# Side-chain replacements in a nanobody against a DUF7768 protein

The target, a DUF7768 domain-containing protein from a Gammaproteobacteria bacterium: MKHIFIAGPYAGDQAVNVRDVLRAADHLLEIGYVPYAPHLTHFWDFAFPHNRHVWLTYHANWLRRCDALLRLPGQSEGADEEVDLATTLDIPVFITIGALVNKMPPNE

The starting nanobody, numbered sequentially along its chain: EVQLVESGGGLVQAGGSLRLSCAASGSITDDDDVGWYRQAPGKQRVVVASIYSDGTIYYSNSVKGRFTISRDNAKNTVYLQMNSLKPEDTAVYYCWLWTESGRDYWGQGTQVTVSS

Here is the predicted structure of the unmutated complex.
């Protein structure tokens, strides 16, 4: 099964941004991917706070294990940094679910 | 906003066919993702078929070759043609729309019951 890192905005309207990420993640899960939603670590940080660098390093370690990155729409410096890292690691970046499904189908 | 209404469900014998329709109250464009999910009694809701904004179509392995998803944007309608129905296809079928803006809409569902 293919592991998909989901990059997208958090700052701003946090409730909407987390919902958008989780909706994409849930759809990917249902069609046979293993999604990673870094936005869920905000709940972890709420309970046990860490510096931003700790979370960026944590997410980067998970990105290295993913087969692709899905970049959701919207302005986000953190998501742009994750895209840059994926590019450096030769991890394919997709901006739509359709492109991901077409190029890297869930059932191999 | 958008309301989705499914129709065409019912009771059918195994081996039979049904065509589900999903009428949207607003416009559906090629930029939207559309699909069908189903939920059997006591089970999780799962994807049956999807059409994505780039025209890519997904079918779950359990329905591939038997079901066909289509859409008619002029009529704001999504279809699911279900052939060679099996008792395992018994479920509530939900239409799903994910707009380019990230909003998602669900119908209330239509029951499909396949008798053996």
């Amino acid at each position: 099964m293919k592991h998909i890192f989901i990059a997208g905005p958090y700052a701003g309207d946090q409730a909407v941004n987390v919902r958008d990420v989780l909706r994409a993640a849930d759809h990917l899960l249902e069609i046979g991917y293993v999604p990673y939603a870094p936005h869920l670590t905000h709940f972890w940080d709420f309970a046990f706070p860490h510096n931003r660098h700790v979370w960026l390093t944590y997410h980067a370690n998970w990105l290295r294990r993913c087969d692709a990155l899905l970049r959701l729409p919207g302005q986000s410096e953190g998501a742009d940094e994750e895209v840059d890292l994926a590019t450096t690691l030769d991890i394919p970046v997709f901006i739509t679910i359709g492109a991901l499904v077409n190029k890297m189908p869930p059932n191999e | 906003e958008v309301q989705l209404v499914e129709s065409g469900g019912g009771l059918v014998q195994a081996g039979g066919s049904l065509r589900l329709s999903c009428a949207a109250s607003g416009s559906i464009t090629d930029d939207d993702d559309v699909g069908w999910y189903r939920q059997a009694p006591g089970k999780q809701r799962v994807v049956v078929a999807s059409i994505y904004s780039d025209g890519t179509i997904y079918y779950s392995n359990s329905v591939k070759g038997r079901f066909t998803i289509s859409r008619d944007n002029a009529k704001n309608t999504v279809y699911l043609q279900m052939n060679s129905l099996k008792p395992e296809d018994t479920a509530v079928y939900y239409c799903w729309l994910w707009t380019e803006s990230g909003r998602d809409y669900w119908g209330q569902g239509t029951q499909v019951t396949v008798s053996s």

All structures and binding effects here are model predictions, so experiments might show something different.

Design 1. The nanobody's Tyr52 went to Asp and Asp104 to Asn. Tyr52, in the CDR2 loop, had hydrogen-bonded to the target's His27 and lain against Ile97, Gly98 and Val101, while Asp104, in CDR3, had formed salt bridges with the target's Arg19 and Arg23. What the pair did, basically, was reduce predicted binding relative to the starting design. No reliable pose emerged, perhaps because both a ring and a complementary charge were gone.

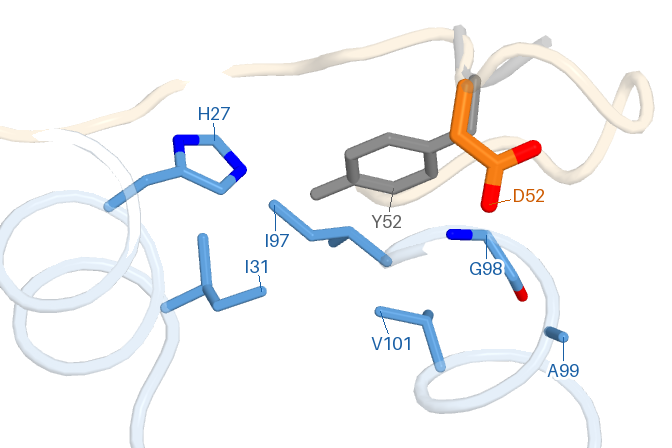
Tyr52 to Asp, overlaid on the earlier pose near the target's His27, Ile97 and Val101, with the old side chain gray, the new one orange and target residues blue. Here and below, any dashes link polar atoms that lie close in one sampled model; the description keeps to bonds found in a majority of the models.

Design 2. The replacements were Tyr58 to Val in CDR2 and Thr99 to Asn in CDR3. Tyr58 had rested on the target's Ile31 and Pro106, and Thr99 had no lasting contact. Against the target, they made for a worse predicted binder, with an uncertain position. Valine may be too short to stand in for a ring at 58.

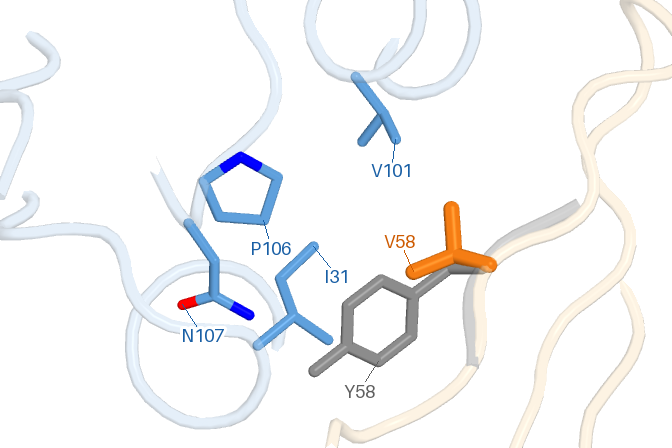
Tyr58 to Val, overlaid on the earlier pose near the target's Ile31 and Pro106.

Design 3. Tyr52 to Met came with Trp96 to Thr and Asp104 to Glu. Tyr52 and CDR3's Trp96 had both touched the target's His27, and Asp104 had paired with its arginines. This variant's computed binding was weaker than that of the running best. The model could not place it confidently. Glutamate kept the charge, so the loss of the rings around His27 is a plausible cause.

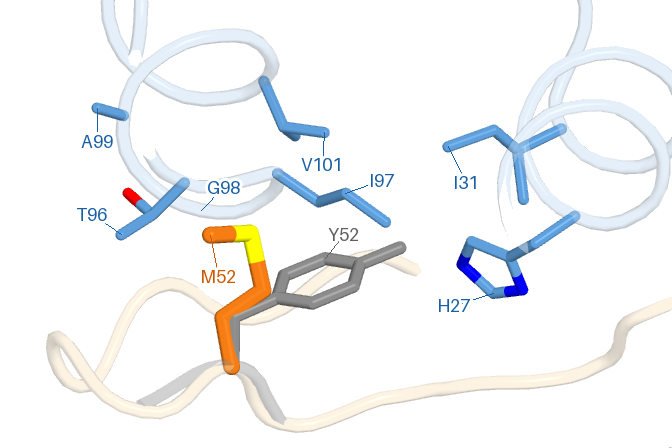
Tyr52 to Met, overlaid on the earlier pose near the target's His27, Ile97 and Val101.

Design 4. Thr56 went to Ser and Trp96 to Tyr. Thr56, in CDR2, had hydrogen-bonded to the backbone of the target's Gly98 and touched Val101 and Asn102, and Trp96 had leaned on His27. By the model's reckoning, this was a weaker binder than the running best, with no settled pose. Both replacements preserve the general chemistry but trim the side chain, which may have loosened the fit.

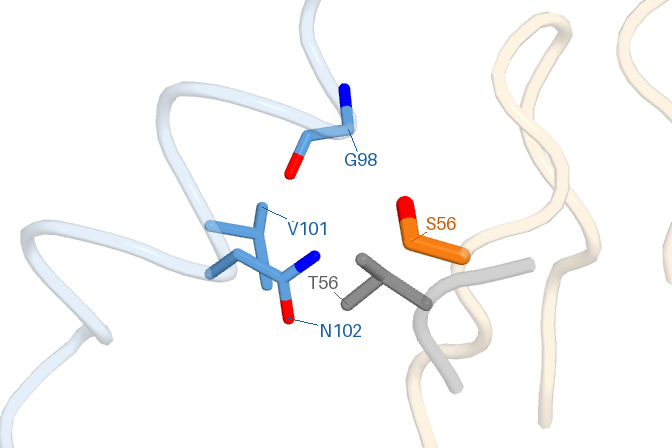
Thr56 to Ser beside the target's Gly98, Val101 and Asn102.

Design 5. Asp54 to Tyr in CDR2 was paired with Trp98 to Ile in CDR3. Asp54 had touched the target's Gly98, and the nanobody's Trp98 had covered the target's Arg23, Ala24 and Ile97. Predicted binding afterward was worse than that of the running best, and the arrangement was unclear. Isoleucine is hydrophobic but lacks a broad, flat face, which this patch may prefer.

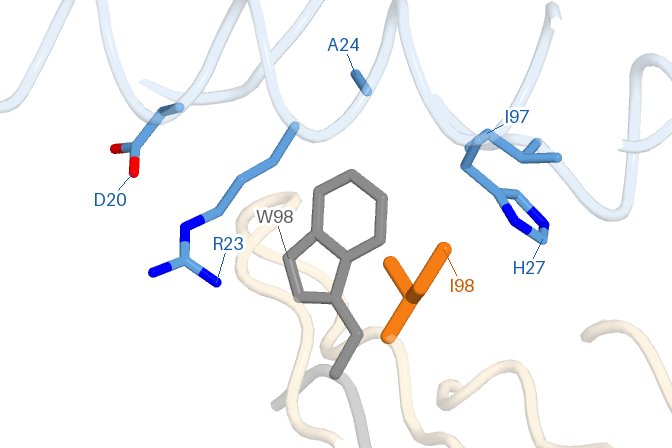
Trp98 to Ile beside the target's Arg23, Ala24 and Ile97.

Design 6. Asp54, next to the target's Gly98, became Lys, and Tyr58, on the target's Ile31 and Pro106, became Ser. Together they lowered predicted binding and left no dependable pose. Either the charge reversal or the missing ring could have been responsible.

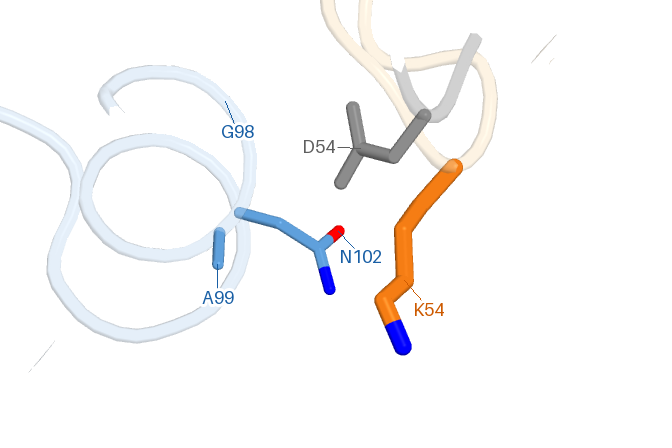
Asp54 to Lys beside the target's Gly98, Ala99 and Asn102.

Design 7. The replacements were Tyr52 to Trp, Thr56 to Tyr and Trp96 to Tyr. The old residues had spanned the target's His27 and its helical stretch from Ile97 to Asn102. In the model, this set made for a worse binder that could not be positioned with confidence. Every new residue was aromatic, which suggests that ring shape and placement matter too.

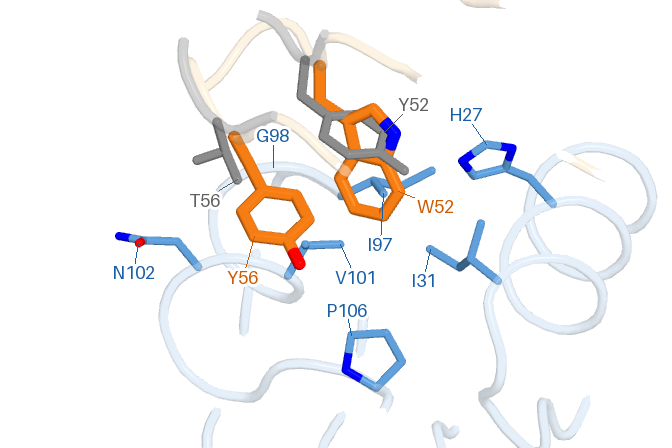
Tyr52 to Trp and Thr56 to Tyr, overlaid on the earlier pose near the target's His27, Gly98 and Val101.

Design 8. Thr56 went to Val and CDR3's Gly102 to Pro. The threonine had bonded to the backbone of the target's Gly98, and the glycine had only grazed Asp20. The variant's predicted binding was weaker than that of the running best, which was still the starting design. Its pose was unresolved. Valine lacks threonine's hydroxyl and proline restricts the backbone, and either might have hurt.

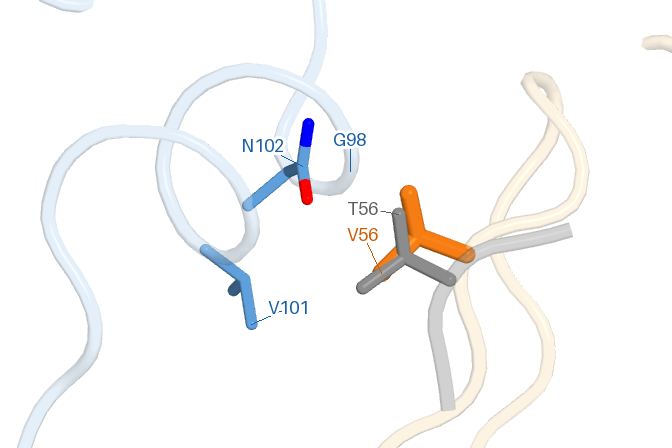
Thr56 to Val beside the target's Gly98, Val101 and Asn102.

Design 9. Tyr58 to His came with Asp104 to Trp. Tyr58 had touched the target's Ile31 and Pro106, and Asp104 had been salt-bridged to Arg19 and Arg23. By the model's reckoning, this was a far stronger binder, and it became the running best, carrying both replacements forward. His58 kept the Ile31 contact. Trp104 gave up the salt bridges but lay along the target's Asp20, Arg23, Ala24 and His27, with hydrogen bonds to Asp20 involving the backbone on each side. Elsewhere, the nanobody's Asp54 and Thr56 gained hydrogen bonds to the target's Asn102, and Trp98 reached Leu72. Its Tyr37–His27 and Thr56–Gly98 hydrogen bonds and its Tyr52–Val101 contact were lost. A large ring covering the helix may be worth more than exposed salt bridges, though neither replacement was tested alone.

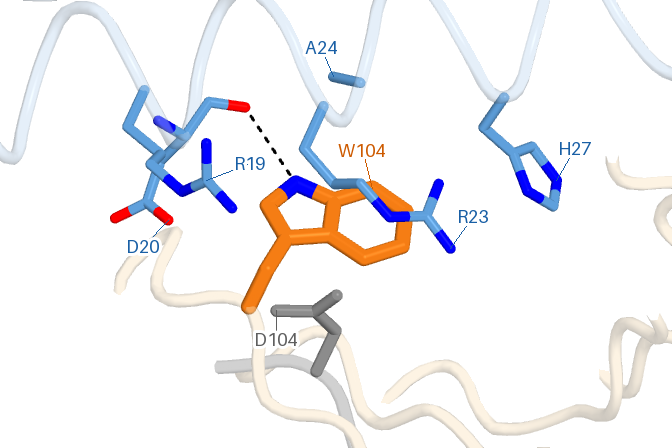
Asp104 to Trp beside the target's Arg19, Asp20, Arg23, Ala24 and His27.

Design 10. Thr56 went to Phe, Trp98 to Phe and CDR3's Glu100 to Asp. In the new running best, Thr56 had touched the target's Val101 and hydrogen-bonded to Asn102, Trp98 had sat against Leu72, Pro73 and Ile97, and Glu100 had brushed Pro73. Predicted binding afterward was far worse than that of the running best. Without a trustworthy pose, the contacts could not show why.

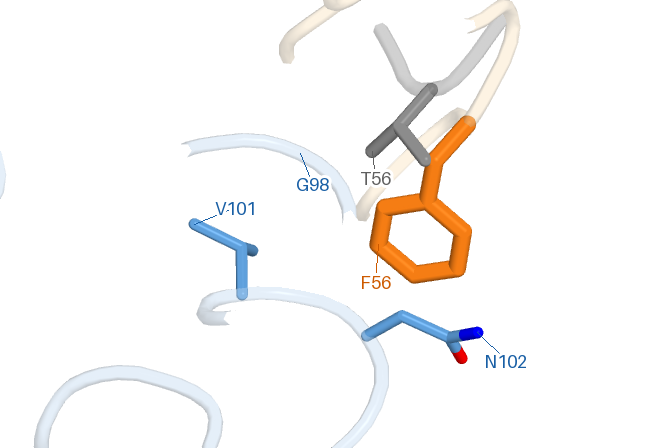
Thr56 to Phe beside the target's Gly98, Val101 and Asn102.

Design 11. Thr56 to Phe and Trp98 to Phe were made with Glu100 left alone, changing the residues that faced the target's Val101 and Asn102 and its Leu72, Pro73 and Ile97. What they did, basically, was cut predicted binding sharply, again with no clear pose. The drop in design 10 therefore did not require the replacement at 100.

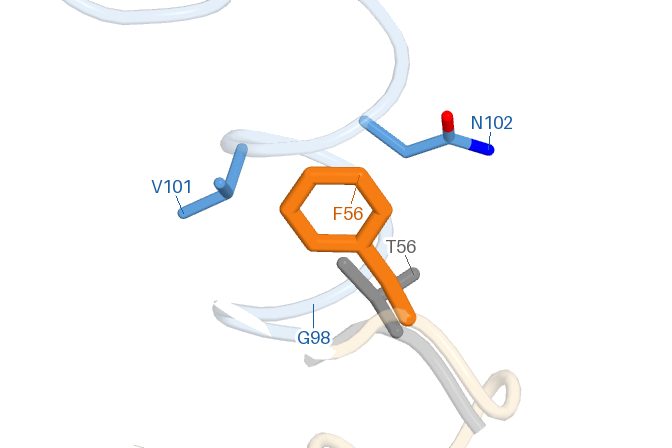
Thr56 to Phe with the target's Gly98, Val101 and Asn102 drawn around it.

Design 12. Asp54 became Arg and Glu100 became Lys. Asp54 had touched the target's Gly98 and hydrogen-bonded to Asn102 and the backbone of Ala99, while Glu100 had just reached Pro73. The two charge reversals made for a much worse predicted binder, with no convincing placement. Arginine cannot accept hydrogen bonds as aspartate does, and this echoed lysine in design 6, although neither was tried singly.

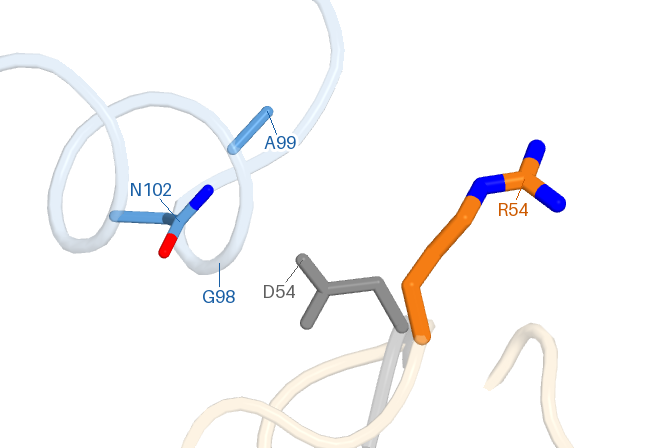
Asp54 to Arg beside the target's Gly98, Ala99 and Asn102.

Design 13. Thr56 to Phe was combined with Glu100 to Asp, affecting the hydrogen bond to the target's Asn102 and the faint contact with Pro73. This variant's computed binding was far weaker than that of the running best, and its pose was doubtful. Keeping Trp98 was thus no rescue. Phe56, shared with designs 10 and 11, seemed a poor match for these surroundings, which included Asp54.

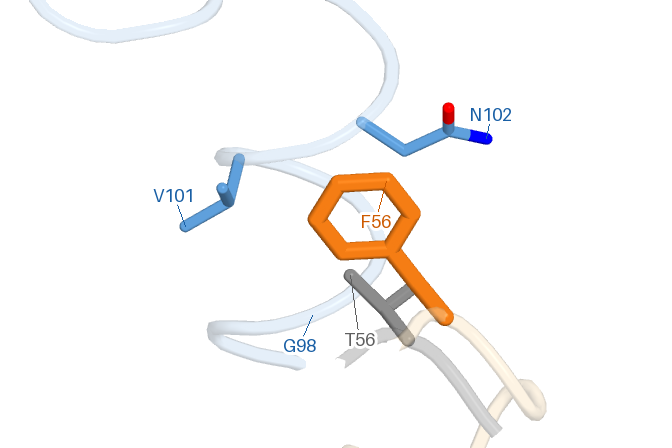
Thr56 to Phe near the target's Gly98, Val101 and Asn102.

Design 14. The replacements were Asp33 to Asn in CDR1, Ser50 to Asp in CDR2 and Arg103 to Met in CDR3. Asp33 and Ser50 had only skimmed the target's Ile97 and His27, respectively. Arg103 had touched Val16, hydrogen-bonded to Asn17 and formed a salt bridge with Asp20. By the model's reckoning, this was a far weaker binder, with no firm pose. Methionine cannot reproduce arginine's polar contacts, making it a likely contributor.

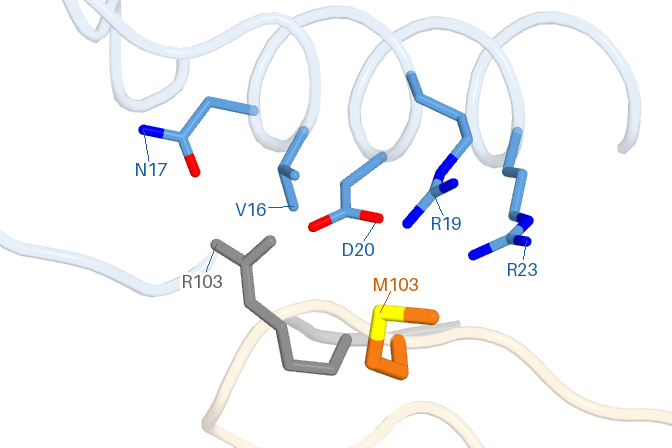
Arg103 to Met beside the target's Val16, Asn17 and Asp20.

Design 15. Thr56 went to Ser, Glu100 to Asp and Gly102 to Tyr. Thr56 had met the target's Val101 and Asn102, the other two had grazed Pro73, and the glycine had also brushed Asp20. Modelled binding afterward was far worse than that of the running best, and the orientation was uncertain. As with proline earlier, replacing the glycine may have disturbed the shape of CDR3.

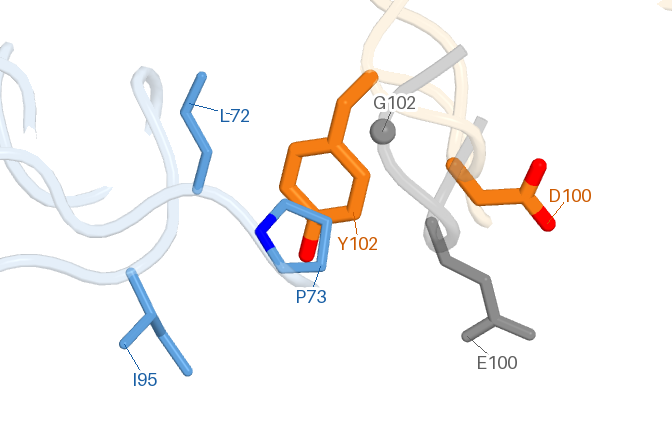
Gly102 to Tyr and Glu100 to Asp near the target's Leu72, Pro73 and Ile95.

Design 16. Asp54 to Glu joined Thr56 to Phe and Trp98 to Phe. Asp54 and Thr56 had both hydrogen-bonded to the target's Asn102, and Trp98 had lain on Leu72, Pro73 and Ile97. What the trio did was boost predicted binding, and all three replacements passed into a new running best. Glu54 had no persistent contact, Phe56 rested on the target's Val101 and Asn102, and Phe98 kept Leu72 and Ile97. The nanobody's Tyr52 and His58 also gained contact with Val101, and Trp104 with Ile97. Hydrophobic packing seems to have made up for the lost hydrogen bonds. Only Glu54 separated this design from design 11, so it made the difference in this setting, though its contacts do not explain how.

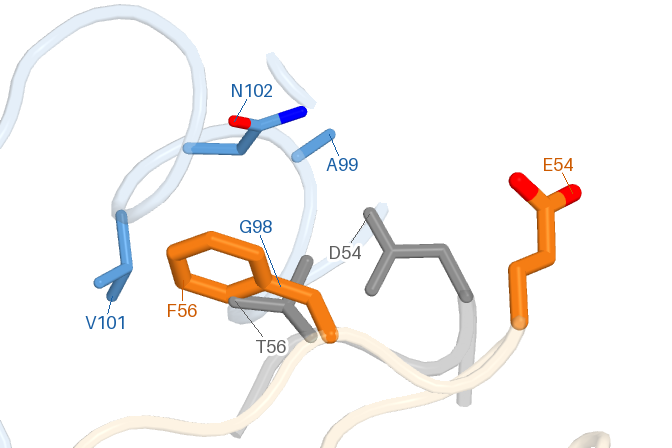
Thr56 to Phe and Asp54 to Glu beside the target's Gly98, Ala99, Val101 and Asn102.

Design 17. Ser53 in CDR2 became Asn, Phe56 became Met and Trp96 became Val. Ser53 had lightly touched the target's Thr96, Phe56 had covered Val101 and Asn102, and Trp96 had pressed against His27. These replacements made for a far worse predicted binder, with no credible pose. Losing the two rings probably weakened the packing on both target helices.

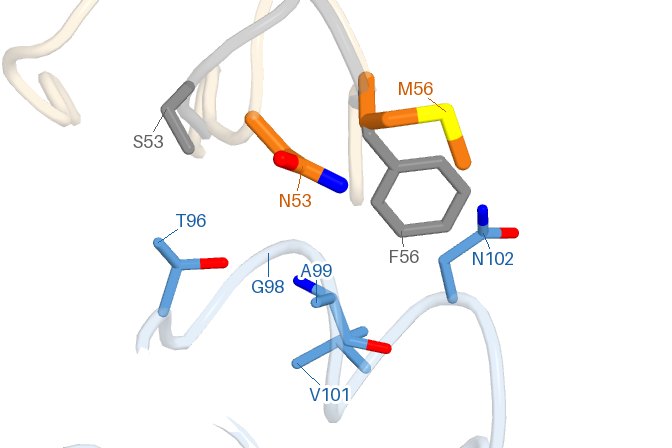
Phe56 to Met and Ser53 to Asn, overlaid on the earlier pose near the target's Thr96, Val101 and Asn102.

Design 18. Phe56 went to Trp and Arg103 to His. Phe56 had lain on the target's Val101 and Asn102, and Arg103 had engaged Val16, Asn17 and Asp20. The variant's predicted binding was far weaker than that of the running best. Trp56 touched only Asn102, and His103 made just a hydrogen bond to Asp20. The nanobody's Glu54 picked up contact with the target's Gly98 and a hydrogen bond to Thr96, but His58 lost Val101 and Trp104 lost Ile97. Tryptophan may have fitted less snugly, while histidine lacks arginine's reach and dependable charge.

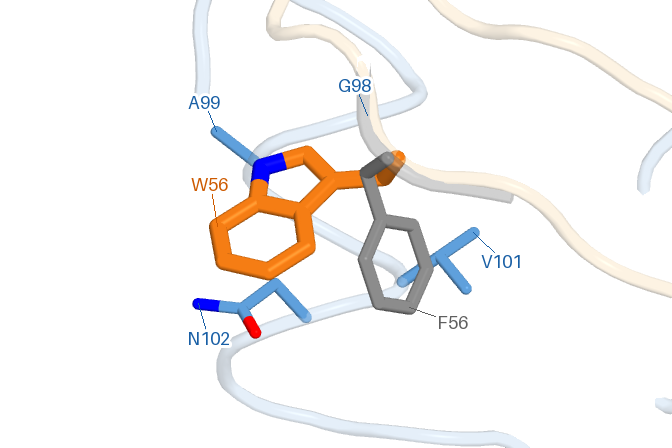
Phe56 to Trp beside the target's Gly98, Val101 and Asn102.

The best overall was design 16, predicted to bind far better than the starting nanobody, with a confidently modelled interface. It carried Asp54 to Glu, Thr56 to Phe, Tyr58 to His, Trp98 to Phe and Asp104 to Trp.

Its sequence: EVQLVESGGGLVQAGGSLRLSCAASGSITDDDDVGWYRQAPGKQRVVVASIYSEGFIHYSNSVKGRFTISRDNAKNTVYLQMNSLKPEDTAVYYCWLFTESGRWYWGQGTQVTVSS

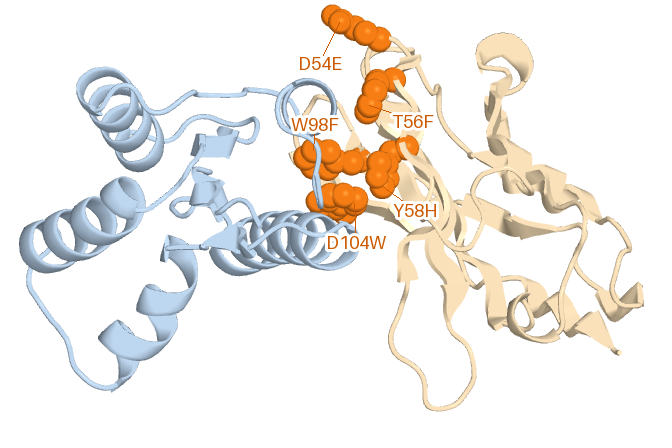
The final complex, with the target pale blue, the nanobody pale orange and the side chains that differ from the start as orange spheres.

For this target, the predictions favor aromatic side chains spread over its helices. On the nanobody, that means Trp104 along the target's Asp20 to His27, Tyr52 and Trp96 at His27, Phe98 on Leu72 and Ile97, and Phe56 and His58 around Val101. Phe56 was favored only in the company of Glu54 and Phe98. A long, positive side chain at 103 suits the target's Asn17 and Asp20. The nanobody's framework contributes too, with Val47 against His27, Glu30 and Ile31, Trp106 against Arg23, and Arg45 against Glu30, although Arg45 also sits near the like charge of Arg23.

The predictions argue against replacing Tyr52, Trp96, Gly102 or Arg103, putting a positive charge at 54, or removing the rings at 58 and 98. Because every design combined replacements, these are leanings rather than rules for single positions.